The binder covered a face of the mycobacterial lipoprotein LpqH made of β-strands and their adjoining loops, where threonines and charged side chains lay among a few exposed hydrophobic ones. All structures and binding changes described here were predicted by computation, and none was observed experimentally.

Target sequence: MTNRSVYAMAAVLAVGLAGCSSPEPPARPAGALAPGTAEIALDGALTETTHDVKCTSDGTVTTLTTGNEESGTTTAVDTLAEPVVRSAELHNVDGFTGSYWEQLGPAGEVEIIGATFLIKGTATGFTQDNPSARVSSEFSIKVAC

Starting minibinder, 71 residues: QSLYKYRATLYAKNFNPDDAPVLAQIAKEYGVLIYAIFKEGDYYRFELKAKSREGLMKFVKKFYEFIREIQ

Modelled complex:
Amino acid sequence: MTNRSVYAMAAVLAVGLAGCSSPEPPARPAGALAPGTAEIALDGALTETTHDVKCTSDGTVTTLTTGNEESGTTTAVDTLAEPVVRSAELHNVDGFTGSYWEQLGPAGEVEIIGATFLIKGTATGFTQDNPSARVSSEFSIKVAC
Amino acid sequence: QSLYKYRATLYAKNFNPDDAPVLAQIAKEYGVLIYAIFKEGDYYRFELKAKSREGLMKFVKKFYEFIREIQ
């Protein structure tokens, strides 16, 4: 009767070690993206996901570029103190072209989650279908360097 | 390493913020990024990065033509 406990313990130890020895992918904070990935949303709708990401730093300003000459974004984030999004330019993102500057309208937001920048704001510009009309769109640009 | 090698700072007094998106598109044609605009009293300070010196110089000329509106 005492030998039942020994069998149960031995079986559990053997199974547990063999099944879970593989390293899991790197633990990223919630909301972070895989390196070299970006997600762009306009007006609350995910519009683009891309692996064309370039991040460069010059002094306290990090410039985050996504996409290409046909369609993409370029943002400038100042990290001297609390992170501040200085500018964001969207070029032909779902047909929208527009820009944001920190001091020209409602302030945007930036959050840094590990190596991921989450940048939100309101851009003013135009759509390819009606380029003479001024419109605004709320953007979310999430970029992992 | 850096996509943009050249920097400049420009000031304008008679700048309409509603024109900033158009100005940014013009800058892009010359390889210029307006990466920050600061409001300083009656002036706006524009911080620029450029891919080439020639593009930067041409954009600076275009910038003042754009701002001045033929004064």

The binder's second strand made backbone hydrogen bonds to target Ser87, Trp101 and Gln103. Its first helix lay across target His91, Thr97, Trp101, Leu104 and Thr124, and its Arg7 formed a salt bridge with target Asp58. Each variant was compared with the parent sequence, meaning the best design up to that point.

Mutating Tyr35 to Ile, in the second strand, gave a large predicted loss. The tyrosine had rested on target Val61 while its backbone bonded to Ser87, and with isoleucine the complex could not be modelled reliably. A shorter, β-branched side chain probably could not replace the ring's broad surface.

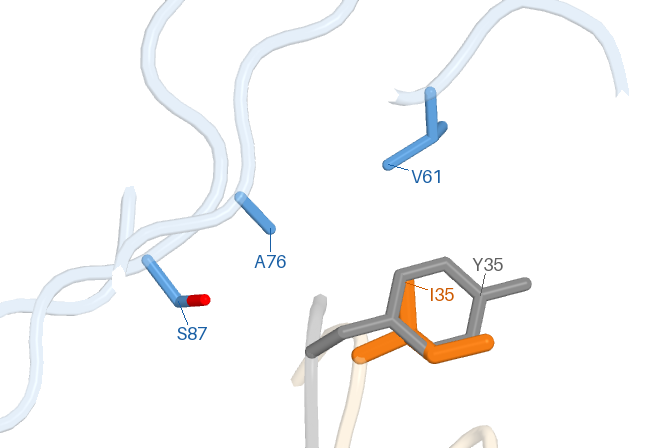
Tyr35 to Ile near target Val61, Ala76 and Ser87, with the old side chain gray, the new one orange and target residues blue. Here and below, any dashes link polar atoms that lie close in one sampled model; the description keeps to bonds found in a majority of the models.

Pro21 to Trp, in the first helix, was predicted to boost binding. Proline had contacted only target Thr124, whereas the indole also covered Gly125, Phe126 and Arg134. That added surface apparently outweighed a lost hydrogen bond between binder Asp18 and Arg134. This variant became the parent sequence.

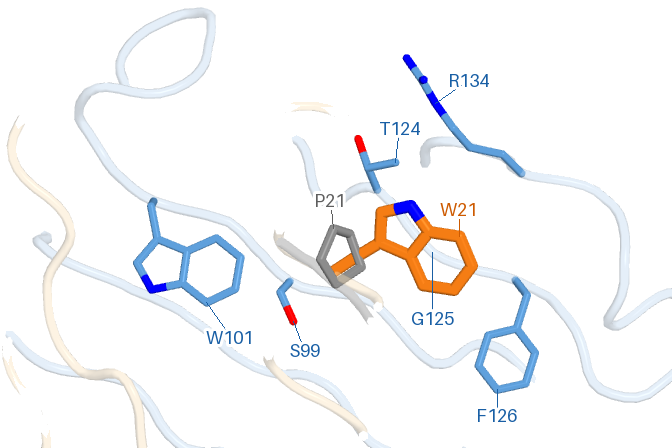
Pro21 to Trp beside target Thr124, Gly125, Phe126 and Arg134.

With Ala24 to Leu, in the same helix, computed binding went down sharply. The alanine methyl had sat against target Trp101, and the variant had no dependable placement, suggesting too little room there for a branched side chain.

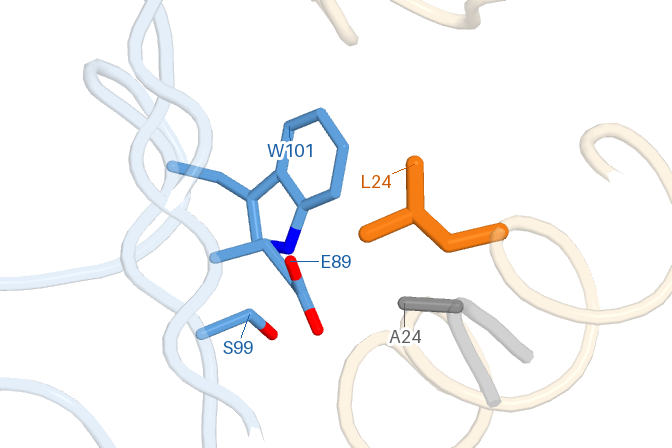
Ala24 to Leu near target Glu89, Ser99 and Trp101.

Lys28 to Arg, further along the helix, brought a predicted gain. Lysine had simply leaned on target His91. Arginine kept that contact, added a hydrogen bond to it, and engaged target Glu69 through both a salt bridge and a backbone hydrogen bond. The guanidinium's ability to serve several acceptors at once likely explained the gain, and Arg28 was carried forward.

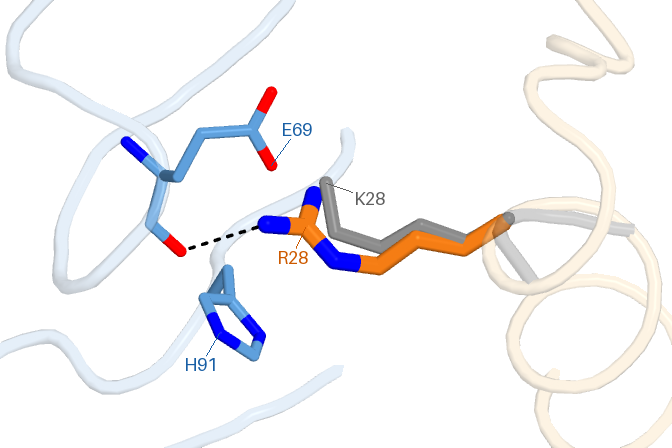
Lys28 to Arg with target Glu69 and His91.

Combining Gln1 to Glu, Asp18 to Arg, Ala24 to Ser and Phe38 to Leu was predicted to diminish binding greatly. The binder's N-terminus let go of target Lys54, and its Arg18 brought a positive charge close to target Arg134. Ser24 hydrogen-bonded to target Glu89, but Leu38 lost the phenylalanine's contact with target Arg86. Repulsion and poorer packing were both plausible causes and could not be separated.

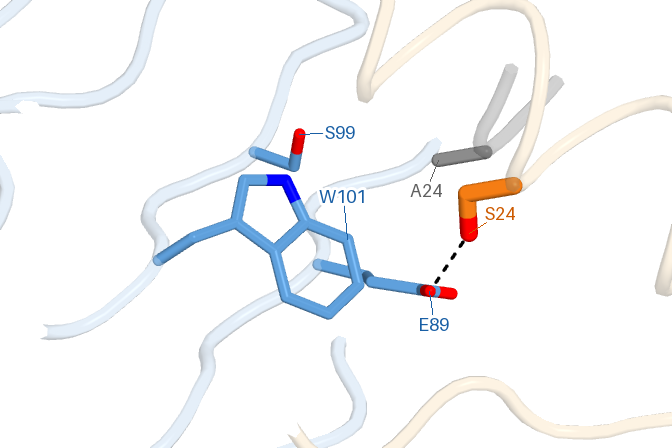
Ala24 to Ser, one of this variant's mutations, near target Glu89, Ser99 and Trp101.

Ile37 to His, in the second strand, produced a steep predicted loss. Isoleucine had bridged target Trp101 and Leu104, and no trustworthy complex emerged without it. A polar imidazole presumably suited this hydrophobic patch poorly.

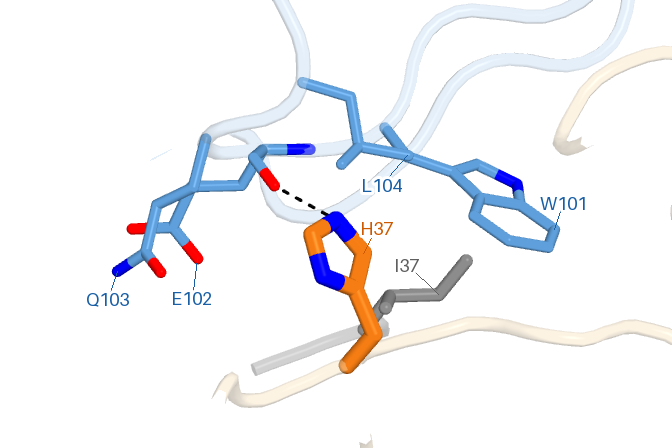
Ile37 to His beside target Trp101, Glu102, Gln103 and Leu104.

Leu33 to Phe, earlier in that strand, left computed binding about the same. Leucine had touched target Thr74 and Glu89, and the ring extended this to Thr63, Thr75 and Ala76. The wider footprint brought no clear benefit, so the parent sequence kept leucine.

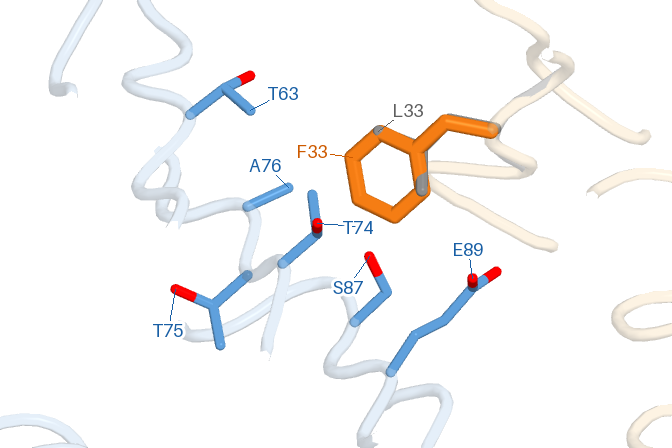
Leu33 to Phe among target Thr63, Thr74, Thr75, Ala76 and Glu89.

Computed binding dropped steeply when Leu33 to Gln, Ile34 to Leu, Ala36 to Gly and Ile37 to Ala were made together. The binder's position became uncertain. Ile34 and Ile37 had both packed against target Trp101, so these mutations probably weakened that packing while also making the strand less inclined to stay extended.

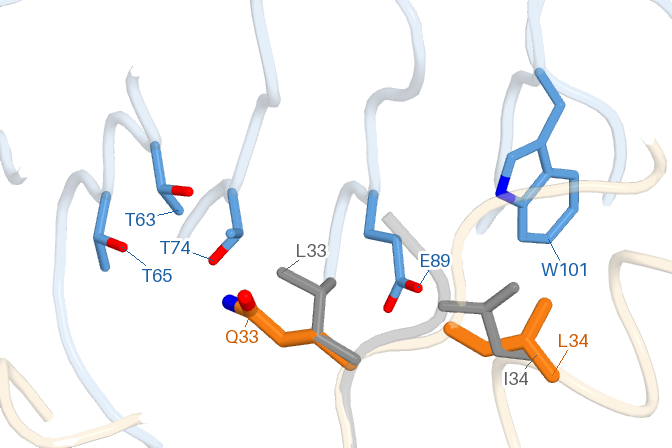
Leu33 to Gln and Ile34 to Leu, laid onto the earlier design's pose, near target Thr63, Thr74 and Trp101.

The binder's own Glu69 to Ser, in the second helix, made no real difference to predicted binding. Neither side chain held a lasting contact with the target, and the mutation was not kept.

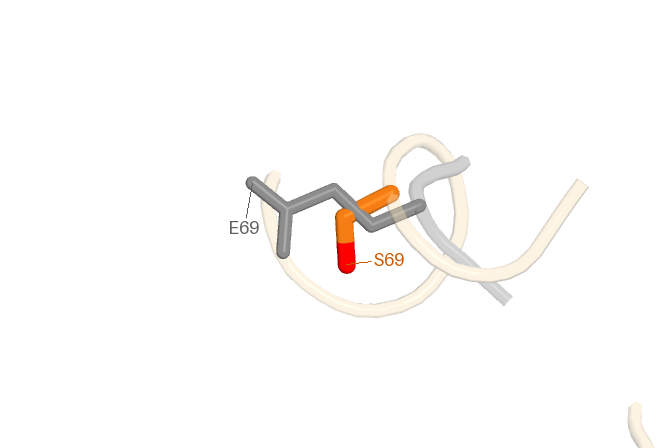
Binder Glu69 to Ser, with no target residue close enough to be drawn.

For Gln1 to Asp, computed binding was essentially unchanged. Glutamine had rested on target Lys54, and aspartate made no stable contact despite its complementary charge. The N-terminal contact therefore seemed dispensable, and the parent sequence stood.

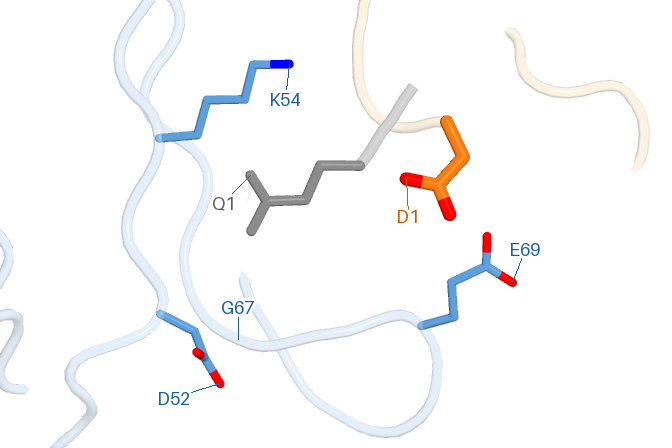
Gln1 to Asp near target Asp52, Lys54 and Glu69.

Leu3 to Val, in the same loop, was about neutral for predicted binding and was not retained. Leucine had only grazed target Lys54, and valine made no persistent contact. A salt bridge from binder Lys51 to target Glu69, which had appeared alongside Arg28, vanished at no evident cost.

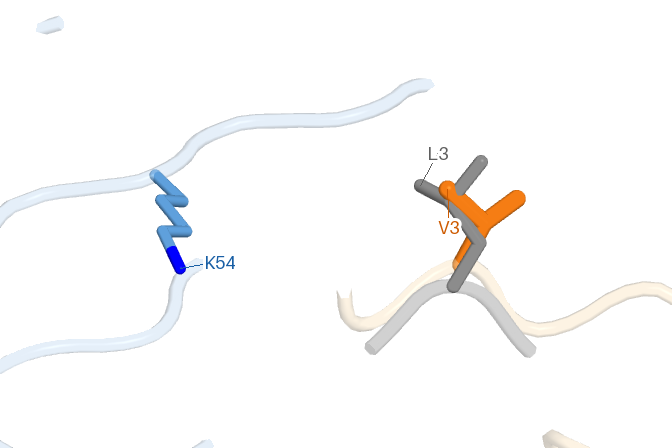
Leu3 to Val near target Lys54.

Pro17 to Gln, Arg28 to Tyr, Ala36 to Met and Ile37 to Trp together gave a large predicted loss. The binder shifted on the target. Gln17 bonded to target Thr124, Met36 reached Thr63 and Ala76, and Trp37 spread onto Ser87 and Glu102. However, Tyr28 lay on target Phe126, abandoning arginine's bonds to Glu69 and His91, while binder Trp21 lost Phe126 and Arg7 lost Asp58. The added bulk may have displaced the binder, though no single mutation could be blamed.

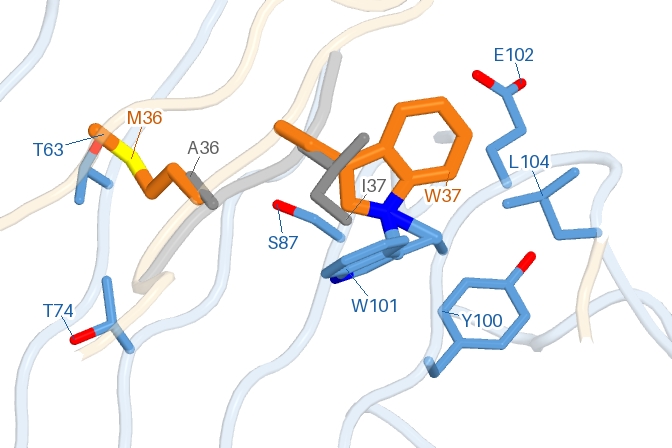
Ile37 to Trp and Ala36 to Met near target Thr63, Ser87, Trp101 and Leu104, with the old binder laid onto the new pose.

A variant carrying Asp18 to Gln, Leu33 to Val, Ile37 to Leu and Lys49 to Pro was predicted to diminish binding severely. It could not be docked with any certainty. Lys49, in the third strand, had hydrogen-bonded to target Thr63, and proline would remove that bond and could distort the sheet. The reshaped side chain at position 37 may also have fitted target Trp101 and Leu104 less well.

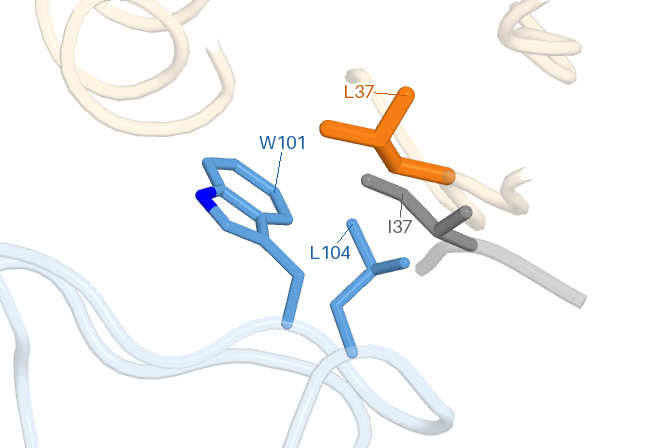
Ile37 to Leu, one of this variant's mutations, beside target Trp101 and Leu104.

Ala36 to Phe, in the second strand, made computed binding go down. Alanine had only brushed target Arg86, Ser87 and Trp101. The ring reached Val61 and Arg86, but binder Tyr35 lost Val61 and Phe38 lost Arg86, so it appeared to gain its contacts at its neighbors' expense.

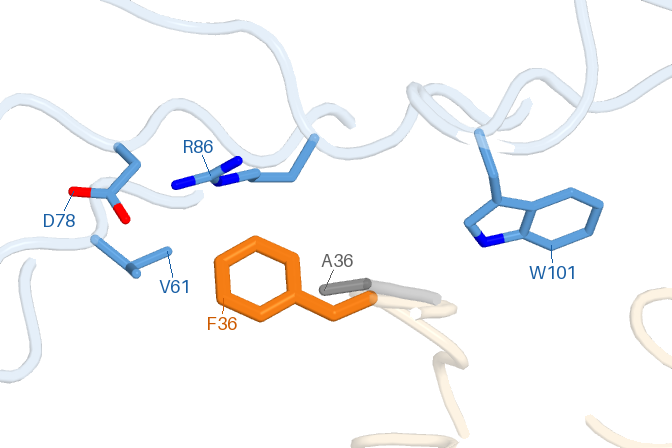
Ala36 to Phe among target Val61, Asp78, Arg86 and Trp101.

Ala24 to Glu led to a predicted loss. The longer side chain still touched target Trp101 and reached Ser99, but placed its carboxylate near target Glu89. Binder Arg28 gained a salt bridge to Glu89, which apparently did not offset the repulsion and crowding.

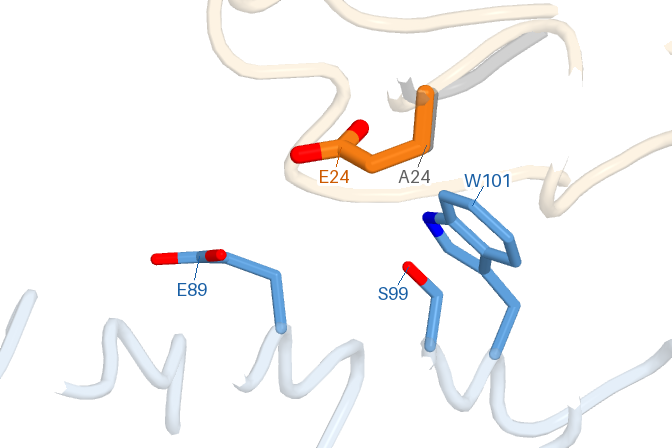
Ala24 to Glu beside target Glu89, Ser99 and Trp101.

With Asp19 to Tyr, Gln25 to Phe, Leu33 to Phe and Tyr35 to Trp, computed binding went up, and the variant became the parent sequence. Position 19 stayed clear of the target. Phe25 settled onto target Thr97 and Phe126, which glutamine had scarcely reached, and Phe33 covered Thr63 and Thr74 through Ala76. Trp35 preserved the Val61 contact and Ser87 backbone bond while adding Ala76 and Arg86. Since Phe33 alone had been neutral, Phe25 and Trp35 were the likelier contributors, but neither was tested separately.

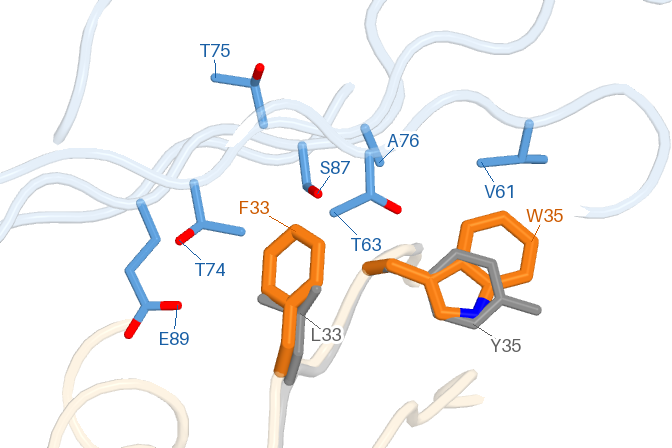
Tyr35 to Trp and Leu33 to Phe against target Val61, Thr63, Thr74, Ala76 and Ser87.

That last variant was the best overall, with a confidently modelled interface and a large predicted gain over the start. It carried Tyr19, Trp21, Phe25, Arg28, Phe33 and Trp35.

Final sequence: QSLYKYRATLYAKNFNPDYAWVLAFIAREYGVFIWAIFKEGDYYRFELKAKSREGLMKFVKKFYEFIREIQ

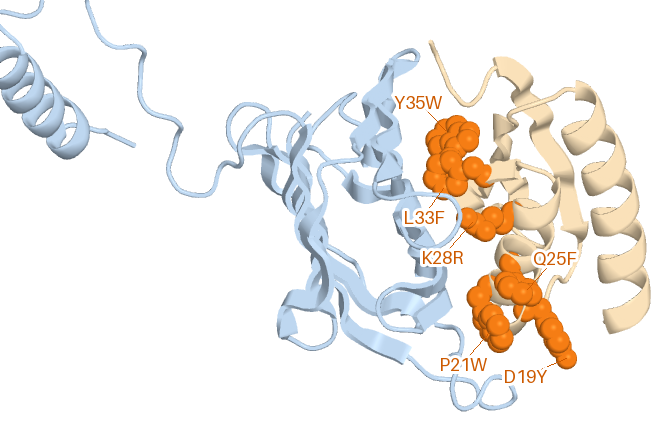
The final complex, with the target pale blue, the binder pale orange and side chains that differ from the start as orange spheres.

For this target, the predictions favored a strand hydrogen-bonded to Ser87, Trp101 and Gln103, with a close fit around Trp101. That meant keeping binder Ile34 and Ile37, with small alanines at 24 and 36. Every variant that replaced Ile37 fared far worse, although only histidine was tried alone.

Around this core, they favored aromatics: tryptophan at binder position 21 over target Thr124 to Phe126, a large ring at 35 over Val61 and, less certainly, phenylalanine at 25 against Thr97 and Phe126. Arginine at 28 suited target Glu69 and His91. Position 33 accepted leucine or phenylalanine, and mutations at binder positions 1, 3 and 69 mattered little.

The predictions argued against bulk at 24 or 36, a polar ring at 37, isoleucine at 35 and an acid next to target Glu89. On evidence from combined mutations only, they also discouraged a positive charge beside target Arg134 and proline in the binder's third strand.